# A minibinder against nucleoredoxin-like protein 2

The surface covered by this binder, on nucleoredoxin-like protein 2 from Limulus polyphemus, was largely helical. A proline, a tryptophan and a leucine formed a nonpolar patch, with acidic side chains on the neighbouring helices and loops.

Target sequence: MELIKETKLIKRDKSEVEAKEFLRNKDLVGFFFGNRSCPWCLGFTSYLDDIYLKLQKQGASFEVVLISSDDKEEAMFGYMDQMEIGWPAIPFNSDVRQKLIQLYDVQAIPALIVVKKDGTVVTKDGVEELEEKEVEAFSEWSR

Starting binder, 63 residues: GLSHRQKKNIIRPLYDIYREAAALKRLGKKVKKDSELSRALNDRGDRIIDKVYEGIKAVEAYQ

Here is the predicted structure of the unmutated complex.
């Protein structure tokens, strides 16, 4: 959490929001690692967004941030636009992207790392847990 | 060509098929270990998953 606290986040419409404000009073944050050229990322992103919207409708204290591994900024925005992502990304040129990959030892994509607001890692297996449990994964993460 | 929304609407059911295949493989592991049935469930699940992957990739590449 401290790594992103002072950074900006960028939405698919290229508007910016301060990470501190976006994550204010949120109990859980999902760091989603993916890119446009990964077929499983495309499938999972659609699924994750549906779960996210269900959780938001239920008033869940959960936000998602994209960490793109696309090789061009245009590809990152193309990914966000194609998938109609409603959650922001770490800016393409930010060193926070590489720092988060390193911090969580992300070896493969798609990956979803769920953390509490204090930075405590709840799970590094968020993709598999959502695939198996759908919205019930959030109940388990919230314990 | 296919719009972004049309591609998304095709990819999502393919991903749901993948999820069901993966669930069947997990159930197969709960059946008698190393049985012919357990191996058959795993193998068929893998073949479905491979077909799903190729389908998603084909949709992504479609212009």
């Amino acid at each position: 959490m401290e790594l992103i606290k002072e950074t900006k986040l960028i939405k698919r419409d290229k508007s910016e929001v301060e990470a501190k404000e976006f994550l204010r009073n949120k109990d859980l944050v999902g760091f989603f690692f993916g890119n446009r050229s990964c077929p499983w990322c495309l499938g999972f992103t659609s699924y994750l967004d549906d779960i996210y919207l269900k959780l938001q409708k239920q008033g869940a204290s959960f936000e998602v941030v994209l960490i793109s591994s696309d090789d061009k900024e245009e590809a990152m925005f193309g990914y966000m636009d194609q998938m109609e992502i409603g959650w922001p990304a770490i800016p393409f040129n930010s060193d926070v992207r590489q720092k988060l990959i390193q911090l969580y030892d992300v070896q493969a994509i798609p990956a979803l790392i769920v953390v509490k607001k204090d930075g405590t890692v709840v799970t590094k297996d968020g993709v598999e847990e959502l695939e198996e449990k759908e919205v019930e994964a959030f109940s388990e993460w919230s314990r | 060509g296919l719009s972004h929304r049309q591609k998304k609407n095709i990819i999502r059911p393919l991903y749901d098929i993948y999820r069901e295949a993966a669930a069947l493989k997990r159930l197969g592991k709960k059946v008698k270990k190393d049985s012919e049935l357990s191996r058959a469930l795993n193998d068929r699940g893998d073949r479905i998953i491979d077909k799903v992957y190729e389908g998603i990739k084909a949709v992504e590449a479609y212009q």

The binder's first helix reached from target Q82 and E84, past Y47 and D50, to E131 and E134. Its second helix lay against target P39, W40 and L42. Each variant was made from the best design so far, called the reference, and compared with it. All structures and binding effects described here were computed, and none was measured in an experiment.

## 1. H4->E, I11->T and R12->H

In the binder's first helix, H4 had touched target Q82, and I11 target L42. Binder R12 had lain along target S46 and Y47 and formed a salt bridge with D50. Computed binding went down sharply, and no reliable pose emerged. Shorter side chains may have cost both the ion pair and nonpolar contact.

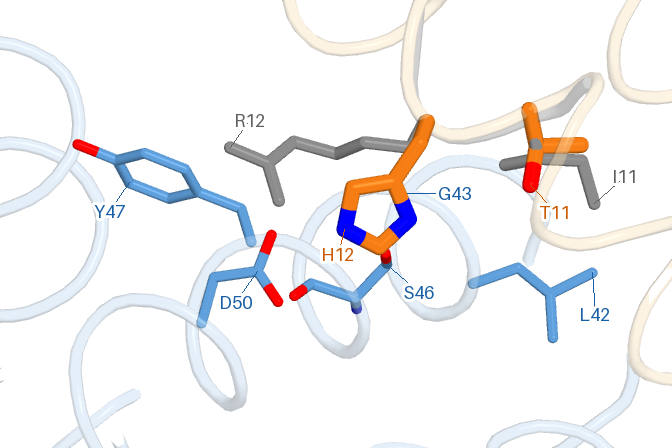
R12->H and I11->T, overlaid on the reference pose near target L42, Y47 and D50, with old side chains gray, new ones orange and target residues blue. Each close-up shows one of several predicted models, with close polar atoms joined by dashes; the description keeps to bonds found in a majority of the models.

## 2. K8->D, R12->F and V52->R

Binder K8 had paired with target E84 and hydrogen-bonded to the M83 backbone, while binder R12 and V52 had met target D50 and W40, respectively. The variant underperformed badly in silico and could not be placed with confidence. Removing positive charges from an acidic neighbourhood while adding a carboxylate was a plausible cause.

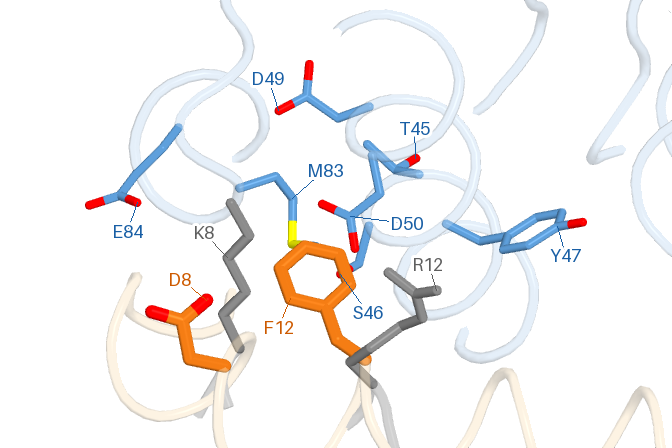
R12->F and K8->D, overlaid on the reference pose near target D50, M83 and E84.

## 3. K8->H, I49->Y and I56->V

Binder K8 had engaged target M83 and E84. On the second helix, I49 and I56 had both rested against target W40, with I56 also reaching P39. Predicted affinity was far lower. Without a dependable pose, a lost salt bridge and a disturbed fit around the tryptophan remained conjectures.

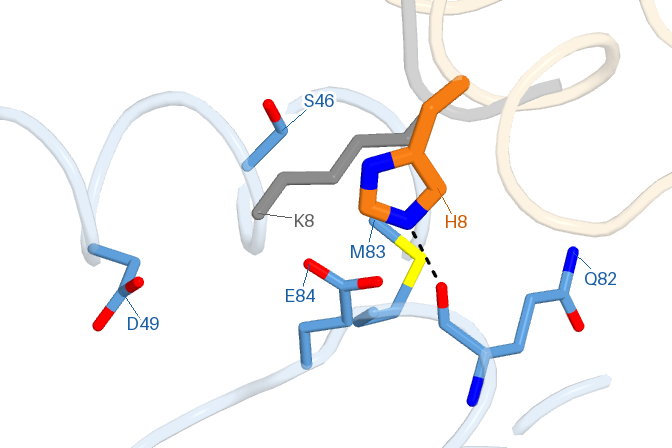
K8->H beside target Q82, M83 and E84.

## 4. K8->R and V52->A

Binder K8 had bridged to target E84, and V52 had leaned on target W40. The variant came out about level in the prediction and was not kept. The arginine preserved the lysine's contacts and added a salt bridge to target D49, but the alanine only grazed W40, and binder R12 lost its packing against target D50. Gains and losses may have cancelled.

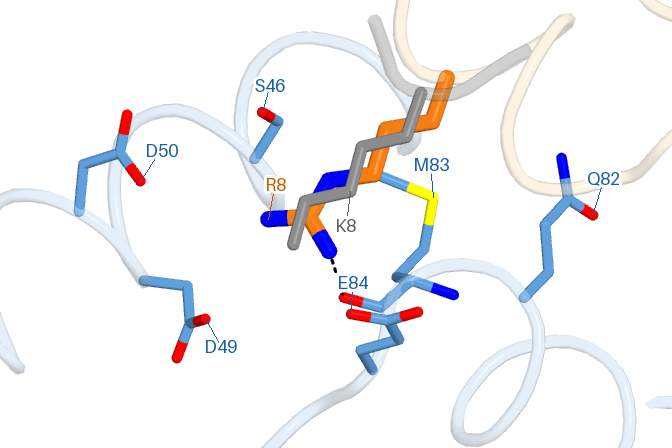
K8->R among target D49, M83 and E84.

## 5. Y18->W and R19->V

Binder Y18 had contacted target W40 and hydrogen-bonded to E131. Its neighbour R19 had hydrogen-bonded to target Y47 and the E131 backbone, and paired with E134. This variant came out far behind in the prediction, with no trustworthy pose. More hydrophobic side chains probably suited this polar edge poorly, although the bulk of the new indole could also have mattered.

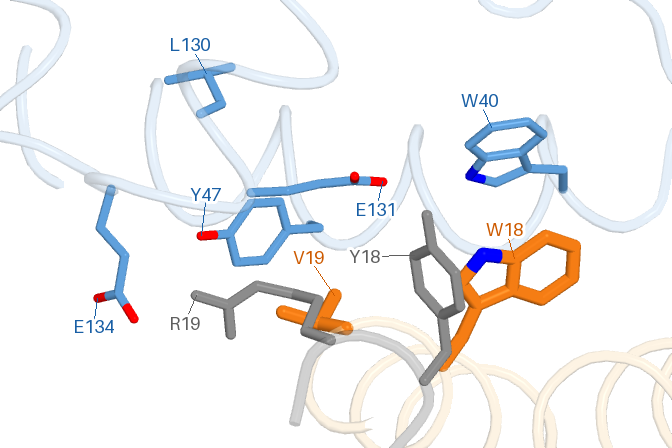
R19->V and Y18->W near target W40, Y47, E131 and E134.

## 6. H4->N and E60->M

Near the ends of the binder chain, H4 had touched target Q82, and E60 target L42. Computed binding went up substantially, and the variant became the reference.

The asparagine stayed against target Q82, while the methionine spread across S37, P39 and L42. Binder K8 also gained contact with target S46 and a salt bridge to D49. A flexible nonpolar chain plausibly suited the proline and leucine better than a carboxylate, which is costly to shield from water, but neither replacement was tested alone.

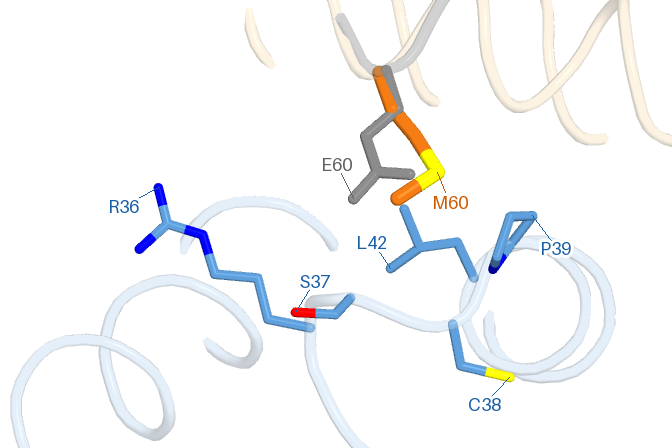
E60->M beside target S37, P39 and L42.

## 7. I11->S, I49->W and Y53->D

These binder positions all faced the nonpolar patch: I11 at target L42, I49 at W40, and Y53 at P39 and W40. Predicted affinity was much lower, and the binding geometry was uncertain. Small polar residues probably covered the patch poorly, and the added tryptophan may have crowded it.

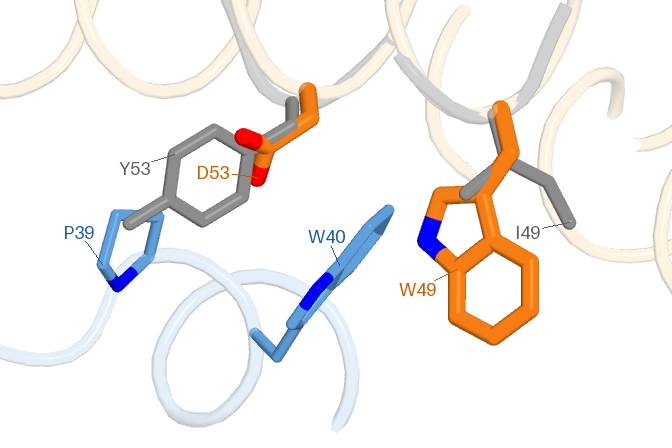
Y53->D and I49->W, overlaid on the reference pose at target P39 and W40.

## 8. E36->L and K57->I

In the second helix, binder E36 had made no lasting contact with the target, whereas K57 had rested on target P39. Computed binding was essentially unchanged, and the reference stood. The leucine likewise found no steady partner, and the isoleucine kept the proline contact, suggesting that hydrocarbon served there without any need for charge.

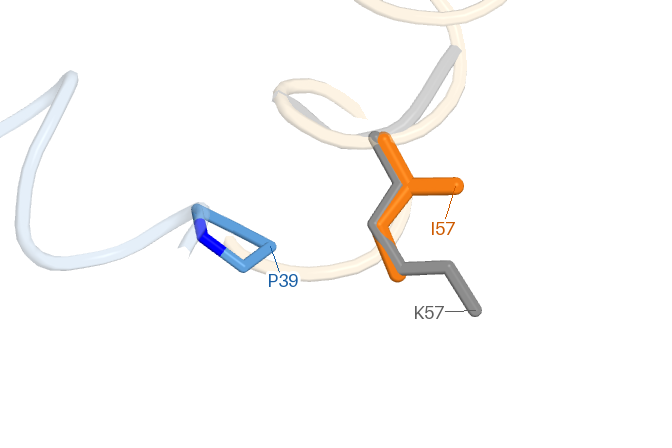
K57->I next to target P39.

## 9. R12->H and I49->L

Binder R12 had spanned target S46, Y47 and D50, and I49 had pressed against target W40. The variant underperformed by a wide margin in silico. Histidine retained only the S46 contact, and leucine scarcely reached W40. The missing salt bridge and the looser fit of a differently branched side chain probably both contributed.

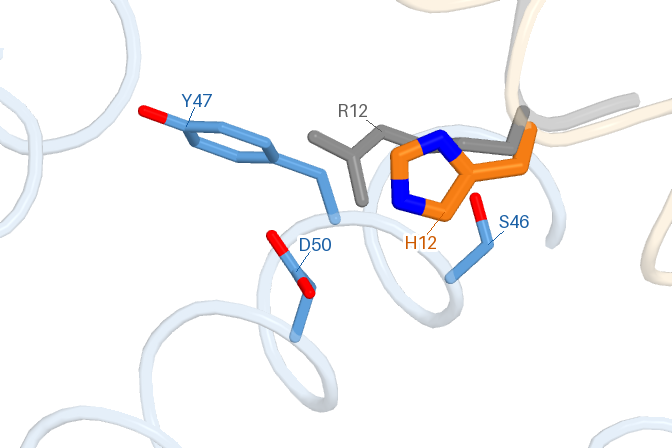
R12->H opposite target S46, Y47 and D50.

## 10. R12->L, I56->L and M60->L

Binder R12 had paired with target D50, I56 had covered target P39 and W40, and M60 had touched target S37, P39 and L42. Predicted affinity was lower.

Binder L12 reached only target S46, L56 kept its predecessor's partners, and L60 lost target S37. Elsewhere, binder K8 lost packing, while N4 and Q63 gained hydrogen bonds to the target. These apparently did not make up for the lost salt bridge and reduced packing.

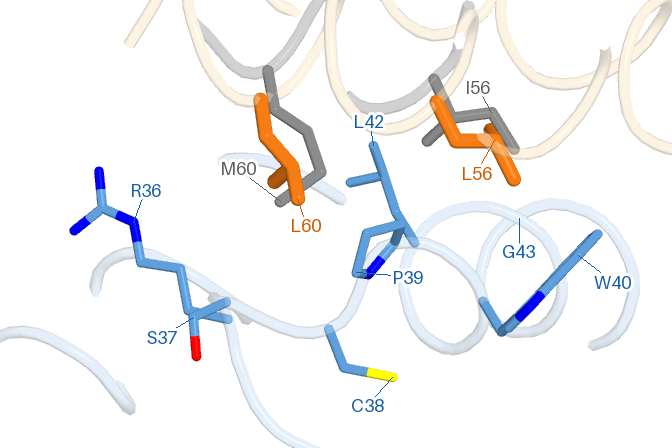
M60->L and I56->L near target S37, P39, W40 and L42.

## 11. R19->A and Y53->N

Binder R19 had linked target Y47, E131 and E134, while Y53 had covered target P39 and W40. Computed binding went down steeply, leaving no credible pose. Shrinking a large side chain on each helix may have removed too much contact at once.

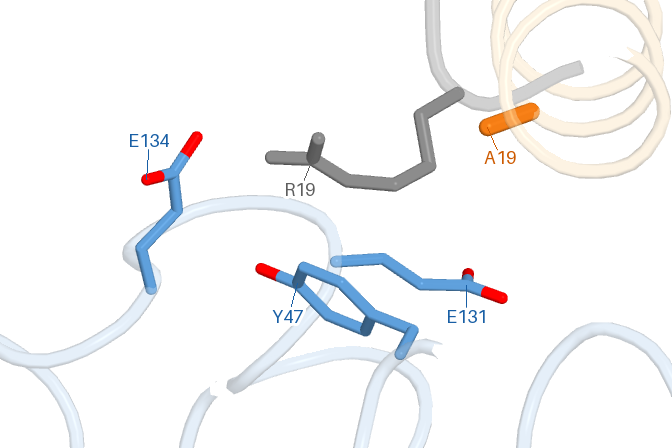
R19->A near target Y47, E131 and E134.

## 12. R5->D and Y18->F

Binder R5 had only brushed target E84, and Y18 had sat against target W40 and E131. The variant came out behind in the prediction. Phenylalanine kept the tyrosine's partners, but aspartate placed a negative charge near target E84. Binder K8 also lost its links to target S46, D49 and the M83 backbone. Repulsion seemed the likelier explanation, though the replacements were not separated.

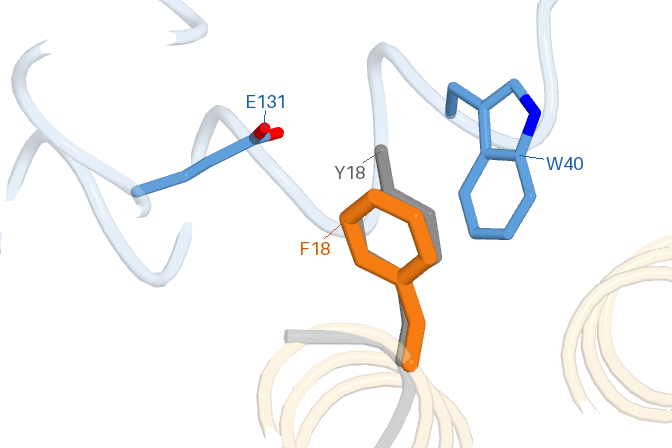
Y18->F beside target W40 and E131.

## 13. R12->Y, Y15->L and R19->E

Binder Y15 had nestled among target W40, G43, F44 and Y47 and hydrogen-bonded to E131. On either side, binder R12 and R19 had paired with target D50 and E134. Predicted affinity was far lower, and no pose could be trusted. Losing the central ring and both flanking positive charges probably spoiled the match in shape and charge.

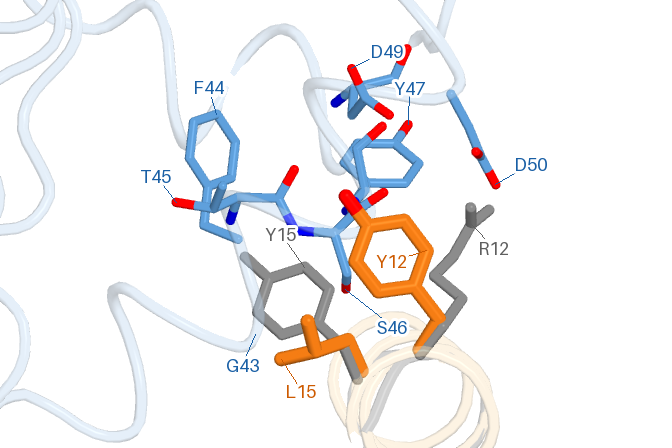
Y15->L and R12->Y, overlaid on the reference pose near target G43, F44, Y47 and D50.

## 14. R19->I and I56->Y

Binder R19 had engaged target Y47, E131 and E134, and I56 had lain on target P39 and W40. In silico, the variant underperformed heavily. The new isoleucine touched only target E131, while the tyrosine still met P39 and W40. Binder R12 gained a hydrogen bond to target S46, but K8 lost its bridge to target D49. Lost polar contacts, combined with extra bulk at position 56, may have unsettled the fit.

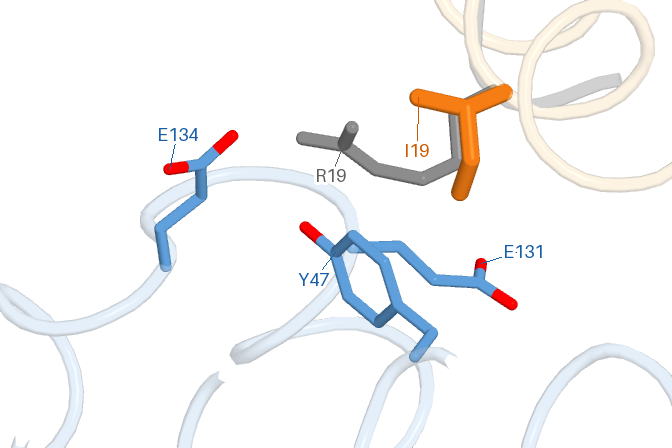
R19->I facing target Y47, E131 and E134.

## 15. R19->T, Y53->F and M60->V

Binder R19 had bonded to target Y47, E131 and E134, while Y53 and M60 had covered the patch around target P39. Predicted affinity was about the same, so the reference was retained.

Threonine hardly reached target E131, phenylalanine kept P39 and W40, and valine met Q82 instead of the patch. Binder I56 picked up target L42 as I11 lost it, and N4 gained a hydrogen bond to the target D81 backbone. The contacts did not readily explain why so many losses were tolerated.

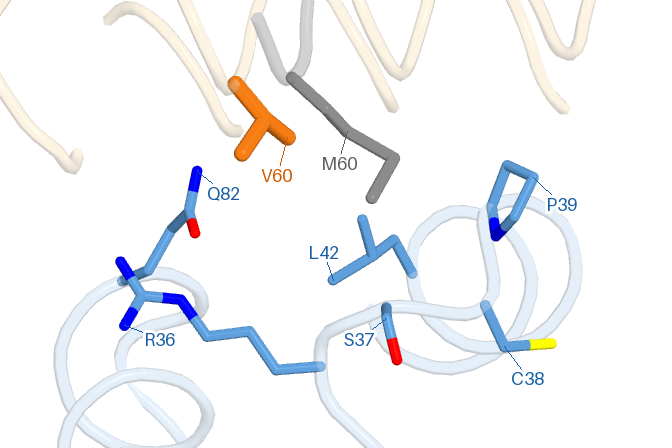
M60->V with target S37, P39, L42 and Q82.

## 16. Y18->K, D34->E and K57->I

Binder Y18 had touched target W40 and E131, loop residue D34 had lacked a steady partner, and K57 had met target P39. The variant outperformed the reference in silico and took its place.

The new lysine stayed against target W40 and formed a salt bridge with E131. Binder E34 remained unengaged, and I57 kept the proline contact. Binder R5 gained a hydrogen bond to the target D81 backbone but approached the target's own positively charged R12, and binder K8 lost several contacts. Since K57->I had appeared in a neutral variant earlier, the new salt bridge was the likeliest source of the gain, although Y18->K was never isolated.

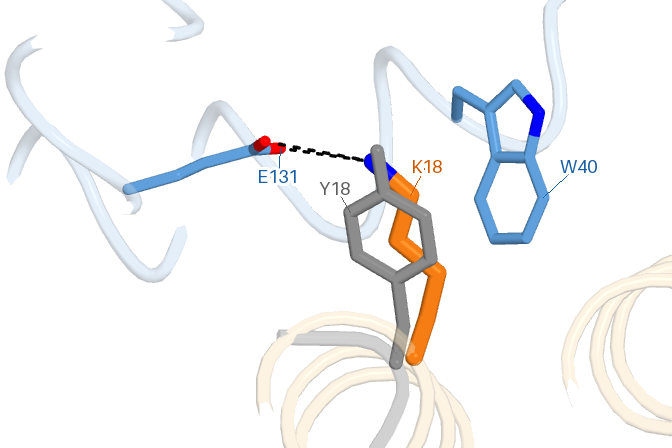
Y18->K beside target W40 and E131.

## What the predictions favored

Variant 16 was the best design overall, with predicted affinity far higher than at the start. It carried H4->N, Y18->K, D34->E, K57->I and E60->M.

Final sequence: GLSNRQKKNIIRPLYDIKREAAALKRLGKKVKKESELSRALNDRGDRIIDKVYEGIIAVMAYQ

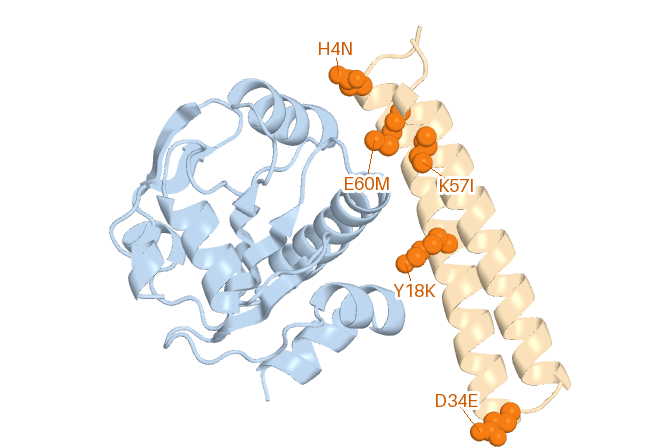
The whole final complex, with the target pale blue, the binder pale orange and side chains that differ from the start as orange spheres.

The predictions favored nonpolar cover for target P39, W40 and L42, supplied by binder I11, I49, V52, Y53, I56, I57 and M60. Alanine at 52, phenylalanine at 53, lysine at 57 and valine at 60 were tolerated in the combinations tried. Every variant that altered I49 or I56 fell behind, always in company with other replacements.

Along the first helix, the favored designs kept aromatic Y15 at the centre and presented long, positive side chains to the target's acids: binder R5 and K8 to target E84, R12 to D50, K18 to E131, and R19 to E134. Every variant lacking binder R12 lost ground, whereas R19 was dispensable in one combination, and position 8 accepted arginine.

With the caution that replacements always came in groups, the predictions argued against acidic residues facing the target's carboxylates, charged or small polar replacements over its nonpolar patch, and bulky rings in place of the isoleucines against target W40.